# Mutating an antibody Fv against a Fischerella pentapeptide repeat protein

The surface covered by the antibody lay in the C-terminal half of the target, a pentapeptide repeat-containing protein from Fischerella, of which this sequence may be a single domain. It comprised a short helix and the loops on either side, mixing hydrophobic side chains with polar and charged ones.

Target sequence: MDADLIFANFTGADITKADLRGATLNETIWINALVNKCEFGEGIGLSNQQRQYLLLGGVIFSSSKLD

Starting Fv: VH: EVQLQQSGPELVKPGASVKISCKASGYTFTNYAMHWVKQSHGKSLEWVGYTFLAYDLTGYNQKFKSKATLTLDNSSRTAYMELRSLTSEDSAVYYCVRGGSRELAFELAYWGQGTTLTVSS VL: DIKMTQSPSSMYASLGERVTITCKASQGIRNFLSWFQQKPGKSPKTLIYRASNLADGVPSRFSGSGSGQDYSLTISSLEYEDMGIYYCLQLSVNSSTFGAGTKLELK

Predicted complex (target, then binder):
Amino acid sequence: MDADLIFANFTGADITKADLRGATLNETIWINALVNKCEFGEGIGLSNQQRQYLLLGGVIFSSSKLD
Amino acid sequence: EVQLQQSGPELVKPGASVKISCKASGYTFTNYAMHWVKQSHGKSLEWVGYTFLAYDLTGYNQKFKSKATLTLDNSSRTAYMELRSLTSEDSAVYYCVRGGSRELAFELAYWGQGTTLTVSS
Amino acid sequence: DIKMTQSPSSMYASLGERVTITCKASQGIRNFLSWFQQKPGKSPKTLIYRASNLADGVPSRFSGSGSGQDYSLTISSLEYEDMGIYYCLQLSVNSSTFGAGTKLELK
């Protein structure tokens, strides 16, 4: 599942528990998005600052380091 | 199960540095954030910052950015907080606190026993 | 920075009484609020996370509620072991703020 979400604006969106694994997320916007338990997989294209912000909101990433 | 064993009390002089340790067991060390919290005598708690090895992330409360350095040693399952240029205002009990799992990574879930730091002239 | 105003600063209550402690944030915090209990000489213990979720091992007489800026911790029927200091915490990546605490004492 290789959704191309580059430049997508999720401002204020409720995507709680959504499955975004395999999506390309470069230049996405997440201001006030509800993302709890959302699956992001590798989080392709997200910066470390974005990852930190999304983790606070309850996003779940897949990582080979998580073992 | 989950255990966080902190290093013992420290008595240090102003201007020195100290490194407080927090040895973790009972869980996969890389998979959870480690937070640090300060409690001054008779005062409320203050969040210092966190480390999260799996994501190579470290963040600080702005108040502590010039005071504290947070590091990890995965081989020994130990988190460290170094406090520099100590003054009497740094005297407090310091806690390491493991984060929650999955979506709860930034929740303060399990607390260490605390390390008392006394800075005296 | 988000200011957390916790009320009351101290209170007395009788065994079996319903006790409510509140925290008000200076701006909305979207339920990113936790509650902690600290007994004398002990480290804090997490009671509630995300405003209303009971932490593992916490008795069901504890509950959390609220949204936006206004949050409450309730003990439905006070037990002797519930004496101590209660703190709320709003969570933010770079600036997390605890309330000043509420000391709960037996009447």

All structures and binding changes described here were computational predictions rather than experimental observations. Residues were numbered sequentially along each chain, not by an antibody convention. Each variant was built on, and compared with, the running best, initially the starting Fv.

## Heavy A54W

Heavy A54, in CDR-H2, lay at the fringe of target S63, K65 and L66. Replacing it with tryptophan was predicted to impair binding. No reliable complex emerged, perhaps because an indole was too large for the space beside this loop.

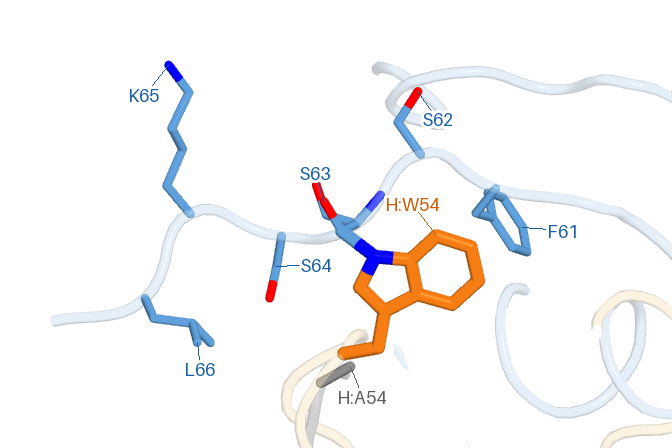
Heavy A54W beside target S63, K65 and L66, with the old side chain gray, the new one orange and target residues blue. Only one of the repeated predictions is pictured each time, with dashes for its possible hydrogen bonds; some don't hold up in repeat predictions, and the text doesn't count them.

## Heavy L53Q/T58L and light R50I

Heavy L53 and T58 grazed target K65 and Q52, respectively, while light R50 hydrogen-bonded to target N36. If these mutations were made, predicted binding would probably be compromised. The variant could not be placed with confidence. Isoleucine could not have kept the bond to N36, but the heavy mutations may also have contributed.

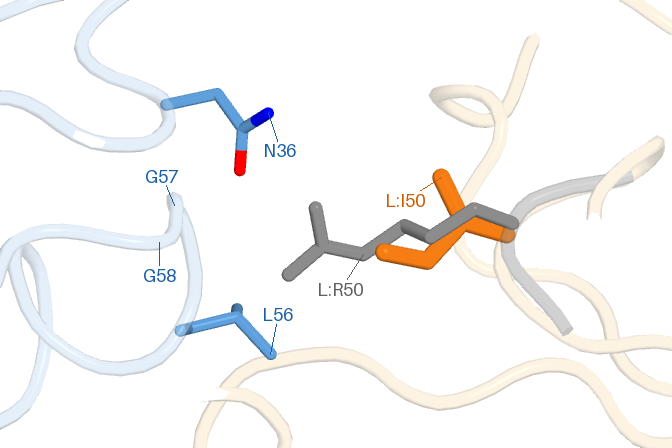
Light R50I near target N36 and G57, overlaid on the earlier pose.

## Heavy T30N

Heavy T30, in CDR-H1, made marginal contact with target K65 and D67. With asparagine here, computed binding was likely to be better. The new side chain hydrogen-bonded to the K65 backbone, suggesting that its amide reached a partner that the shorter threonine had missed. The variant became the running best.

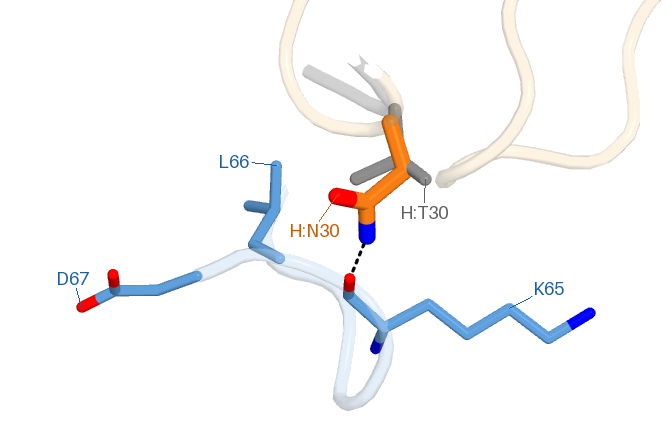
Heavy T30N beside target K65, L66 and D67.

## Heavy E103R

Heavy E103, in CDR-H3, rested against target K37, G58 and I60. The prediction for arginine was a large impairment, with no dependable binding geometry. A longer, positive side chain may have been both crowded and repelled beside K37.

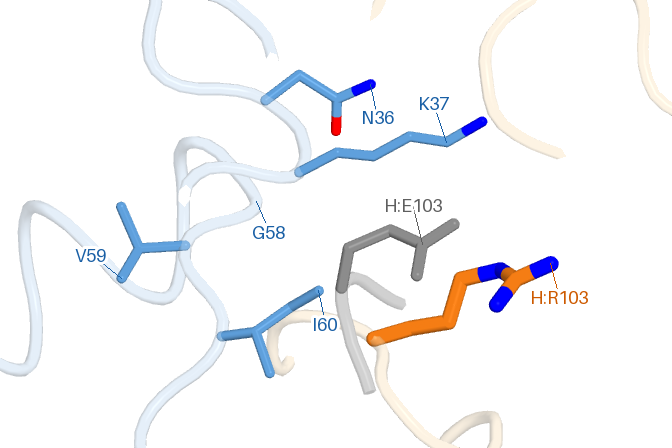
Heavy E103R near target K37, G58 and I60, overlaid on the earlier pose.

## Heavy A54N/D56T and light S92R

In the running best, heavy A54 hydrogen-bonded through its backbone to target S63 and lay against K65 and L66. Heavy D56 skirted target N48 and K65, and light S92 brushed target L56. Were all three replaced, modelled binding would probably be severely compromised. The complex was left unresolved. Crowding at heavy 54 would fit the tryptophan result, although this variant did not isolate it.

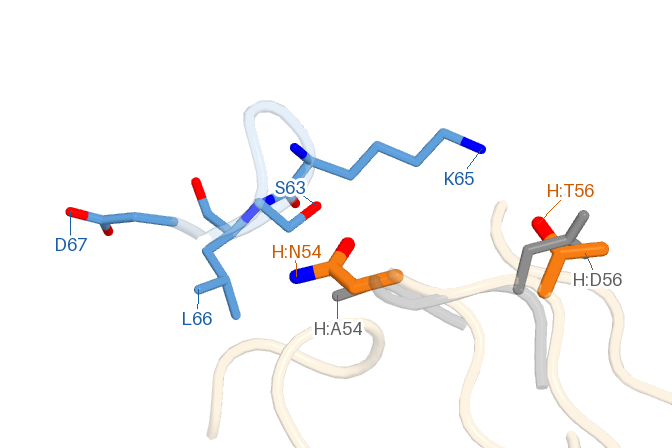
Heavy A54N/D56T near target S63, K65 and L66, overlaid on the earlier pose.

## Heavy Y55M/L57V

Heavy Y55 lay across target L55, F61, S63 and L66 and hydrogen-bonded to the F61 backbone, while heavy L57 leaned on target N48. With this pair of mutations, binding was expected to be much poorer, and no convincing placement was found. Methionine offered neither the ring nor the hydroxyl of tyrosine, and valine had less reach than leucine, so either change might have loosened CDR-H2.

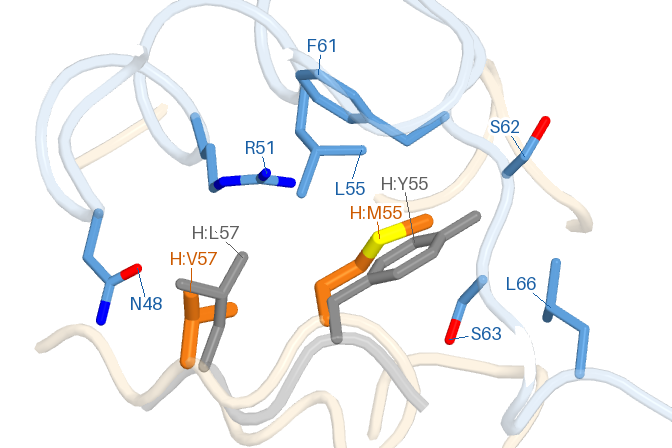
Heavy Y55M/L57V near target N48, L55 and F61, overlaid on the earlier pose.

## Light F32Y

Light F32, in CDR-L1, sat against target G57 at the end of the helix. Tyrosine was predicted to make little difference. It kept that contact and added a hydrogen bond to the G57 backbone, which may only have repaid the cost of removing water from the polar groups. The mutation was not retained.

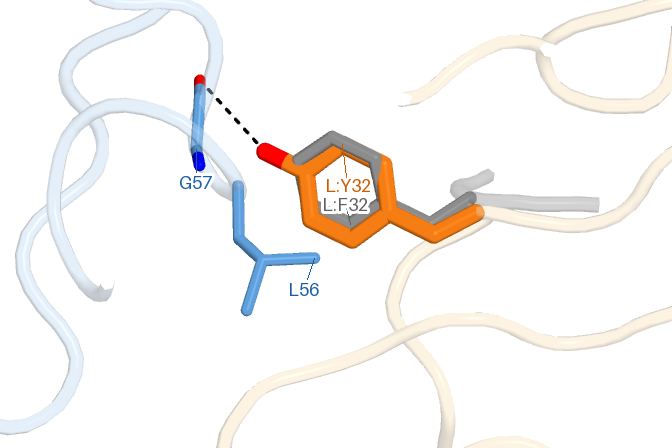
Light F32Y beside target L56 and G57.

## Light F32V/V93Y

Light F32 contacted target G57, and light V93, in CDR-L3, contacted target Y53. If both were mutated, predicted binding would probably be about unchanged. Light V32 only grazed target L56, whereas light Y93 stayed against Y53 and hydrogen-bonded through its backbone to target Q52. Heavy F106 also gained contact with Q52, but light R50 lost its bond to target N36. Gains and losses apparently cancelled, and the running best stood.

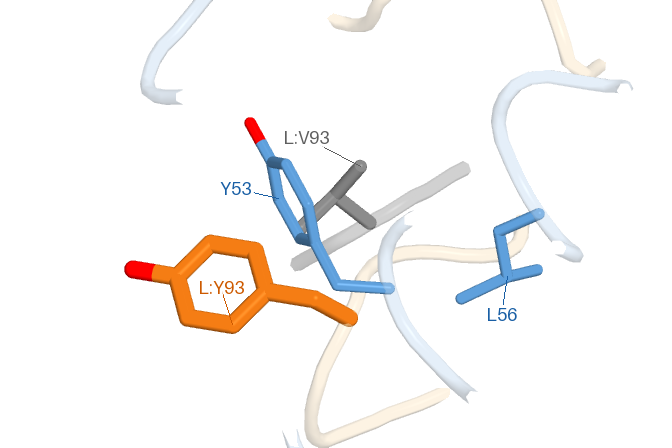
Light V93Y beside target Y53 and L56.

## Heavy Y50F/L53R

Heavy Y50 both touched and hydrogen-bonded to target Q52, and heavy L53 lay at the edge of target K65. With these mutations, modelled binding was likely to be better. Heavy F50 kept the contact without the hydrogen bond. Heavy R53 brought a like charge close to K65, ordinarily a penalty, yet heavy D56 now formed a salt bridge with that lysine. The bridge may have explained the gain, though neither mutation could be credited alone. Both were carried forward.

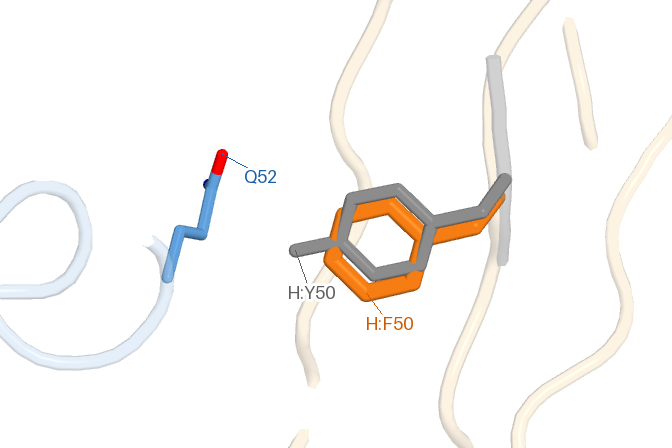
Heavy Y50F beside target Q52.

## Heavy N31T

Heavy N31 lay against target L66 and hydrogen-bonded to the backbone of D67. Threonine was predicted to cause a large impairment, and the Fv had no trustworthy position on the target. Although still polar, the shorter, branched side chain probably could not reproduce the amide's bond.

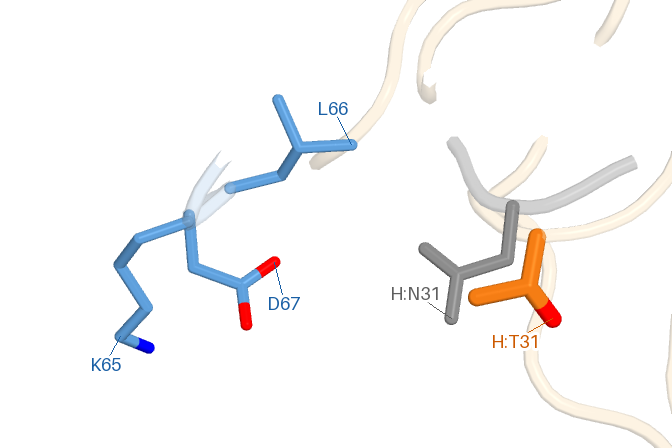
Heavy N31T near target L66 and D67.

## Heavy E103W

Heavy E103 still sat against target K37, G58 and I60. If it became tryptophan, computed binding would probably be greatly compromised. The geometry of the complex was uncertain. Tryptophan and arginine both added bulk and removed the negative charge, so the site appeared to need a good steric fit, an acid near K37, or both.

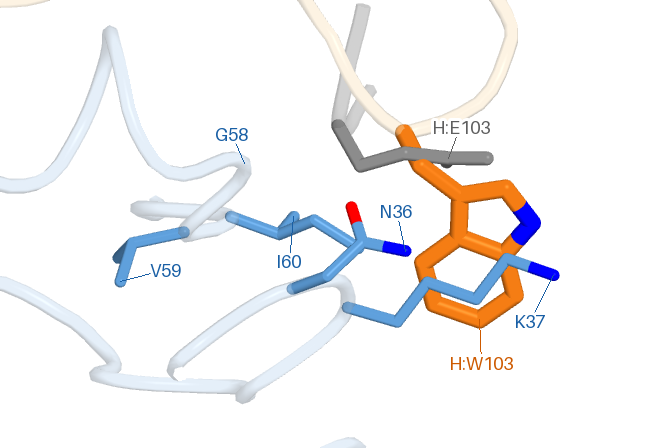
Heavy E103W near target K37, G58 and I60, overlaid on the earlier pose.

## Heavy N30D/Y55F and light L91Y

Heavy N30 bonded to the target K65 backbone, and light L91 brushed target L56. Heavy Y55 contacted target L55, F61 and S63, hydrogen-bonding to the F61 backbone and, through its own backbone, to target R51. With all three mutated, binding was expected to be far poorer. No secure arrangement was obtained. Both heavy mutations preserved shape but removed a hydrogen-bond donor, a plausible cause, although the added bulk at light 91 could also have mattered.

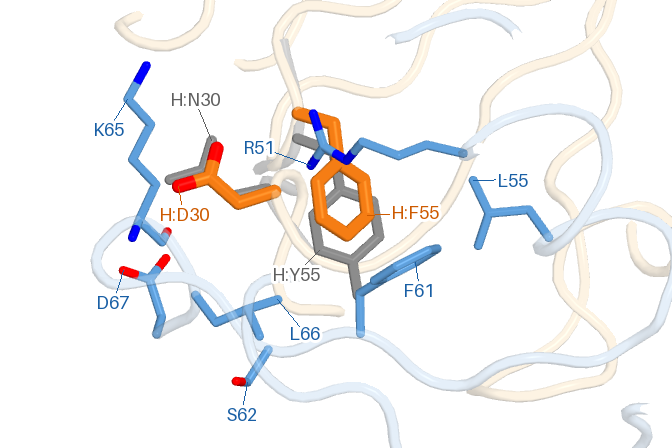
Heavy N30D/Y55F near target F61 and K65, overlaid on the earlier pose.

## Heavy L57H/G59A

Heavy L57 rested on target N48 and Q52, and heavy G59 just reached Q52. The predicted effect was a large impairment, without a well-defined complex. A rigid, polar imidazole may have fitted the helix poorly, or the added methyl may have crowded it.

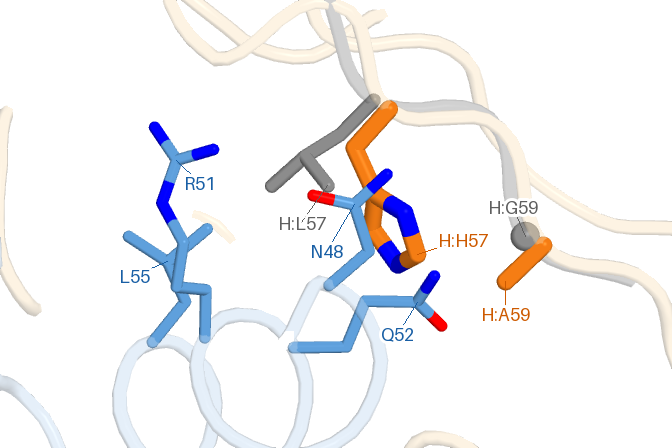
Heavy L57H/G59A near target N48 and Q52, overlaid on the earlier pose.

## Heavy D56G

Heavy D56 formed the salt bridge with target K65. Were it reduced to glycine, modelled binding would probably be badly compromised. The variant could not be positioned reliably. This single mutation pointed to the value of the charge pair, although glycine may also have made the loop too flexible.

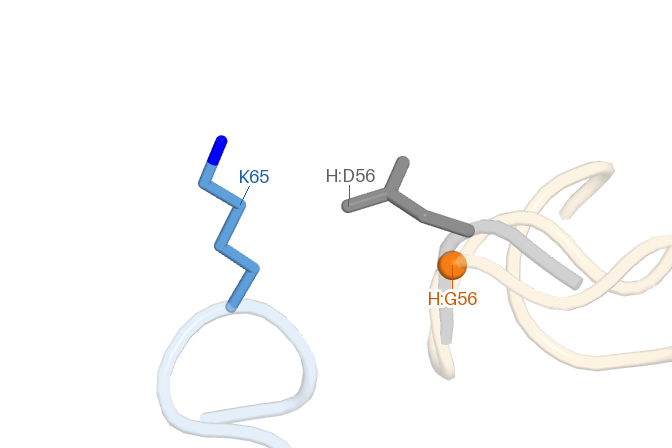
Heavy D56G near target K65.

## Heavy N30G/Y55R and light R30L

Heavy N30 bonded to the target K65 backbone, and heavy Y55 engaged target R51, L55, F61 and S63. Light R30 touched target N32 and hydrogen-bonded to the backbone of N32 and A33. With these replacements, computed binding was likely to be much poorer, and no credible complex resulted. Glycine and leucine lacked hydrogen-bonding side chains, and arginine put a charge on a largely hydrophobic patch. Any of these could have been responsible.

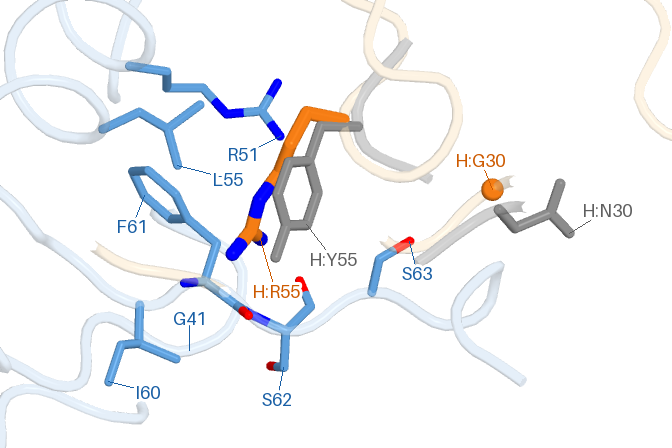
Heavy N30G/Y55R near target R51, L55 and F61, overlaid on the earlier pose.

## Heavy D56L/L57K and light F32N

Heavy D56 paired with target K65, heavy L57 lay on target N48 and Q52, and light F32 met target G57. Together the mutations were predicted to cause a large impairment, leaving the binding mode undetermined. Loss of the salt bridge, as with glycine, might have sufficed, so little could be concluded about the other positions.

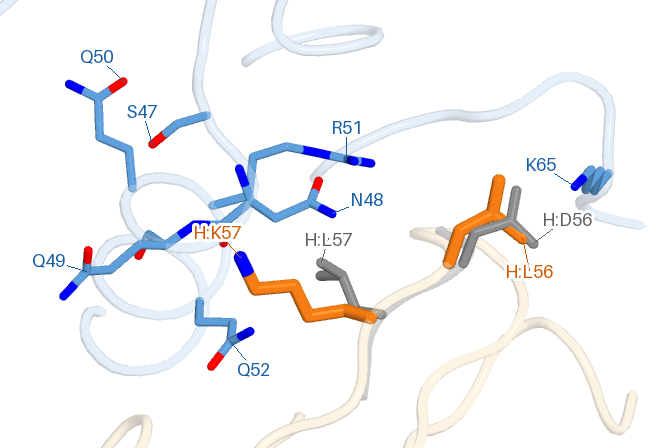
Heavy D56L/L57K near target N48, Q52 and K65, overlaid on the earlier pose.

## Heavy T28R/F106M and light F32I

Heavy T28 contacted target D67, heavy F106 lay on target L55 and L56, and light F32 met target G57. If these mutations were made, predicted binding would probably be greatly improved. Heavy R28 stayed against D67, a complementary charge, although no salt bridge was seen. Heavy M106 kept both leucine contacts, and light I32 now rested on L56.

Light R30 left target N32 to lie against target Y53 and bond to its backbone. Light V93 gained contact with target Q52, while heavy A54 lost contact with target K65. Aliphatic side chains may have let the Fv settle more closely around the helix, but no mutation was isolated. All three were kept.

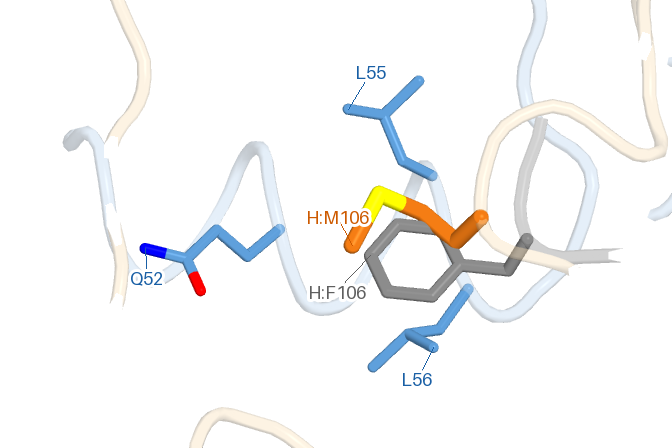
Heavy F106M beside target Q52, L55 and L56.

## The final design

The overall best carried heavy T28R/T30N/Y50F/L53R/F106M and light F32I. It was predicted to bind far better than the starting Fv, with a confidently modelled interface.

Final Fv: VH: EVQLQQSGPELVKPGASVKISCKASGYRFNNYAMHWVKQSHGKSLEWVGFTFRAYDLTGYNQKFKSKATLTLDNSSRTAYMELRSLTSEDSAVYYCVRGGSRELAMELAYWGQGTTLTVSS VL: DIKMTQSPSSMYASLGERVTITCKASQGIRNILSWFQQKPGKSPKTLIYRASNLADGVPSRFSGSGSGQDYSLTISSLEYEDMGIYYCLQLSVNSSTFGAGTKLELK

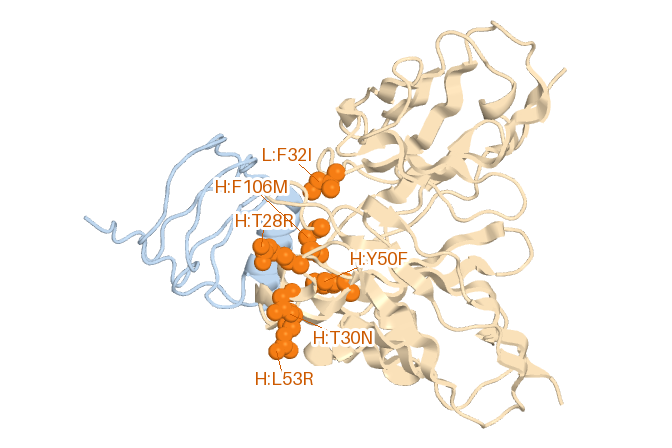
The final complex, with the target pale blue, the binder pale orange and side chains that differ from the start as orange spheres.

## What the target wanted from a binder

On the helix, the predictions favored hydrophobic cover for target L55 and L56, supplied by heavy F52, Y55 and M106 and light I32. Heavy F50 and L57 and light V93 covered target Q52, where the tyrosine hydrogen bond proved dispensable in the model. Every variant replacing heavy Y55 or L57 fared much worse, though neither was changed alone.

On the loops, the predictions favored precisely placed polar groups: heavy N31 at the target D67 backbone, the heavy Y55 hydroxyl at the target F61 backbone, and the acid of heavy D56 at target K65. Asparagine at heavy 30 helped when introduced, although its bond was not evident in the final complex. Heavy E103 beside target K37, the salt bridge from heavy R102 to target E39, and the bond from light R50 to target N36 held the other flank.

The predictions argued against bulk at heavy 54, large basic or aromatic residues at heavy 103, shortening heavy N31, and removing the charge of heavy D56. An extra hydrogen bond, as light F32Y showed, did not by itself ensure better predicted binding.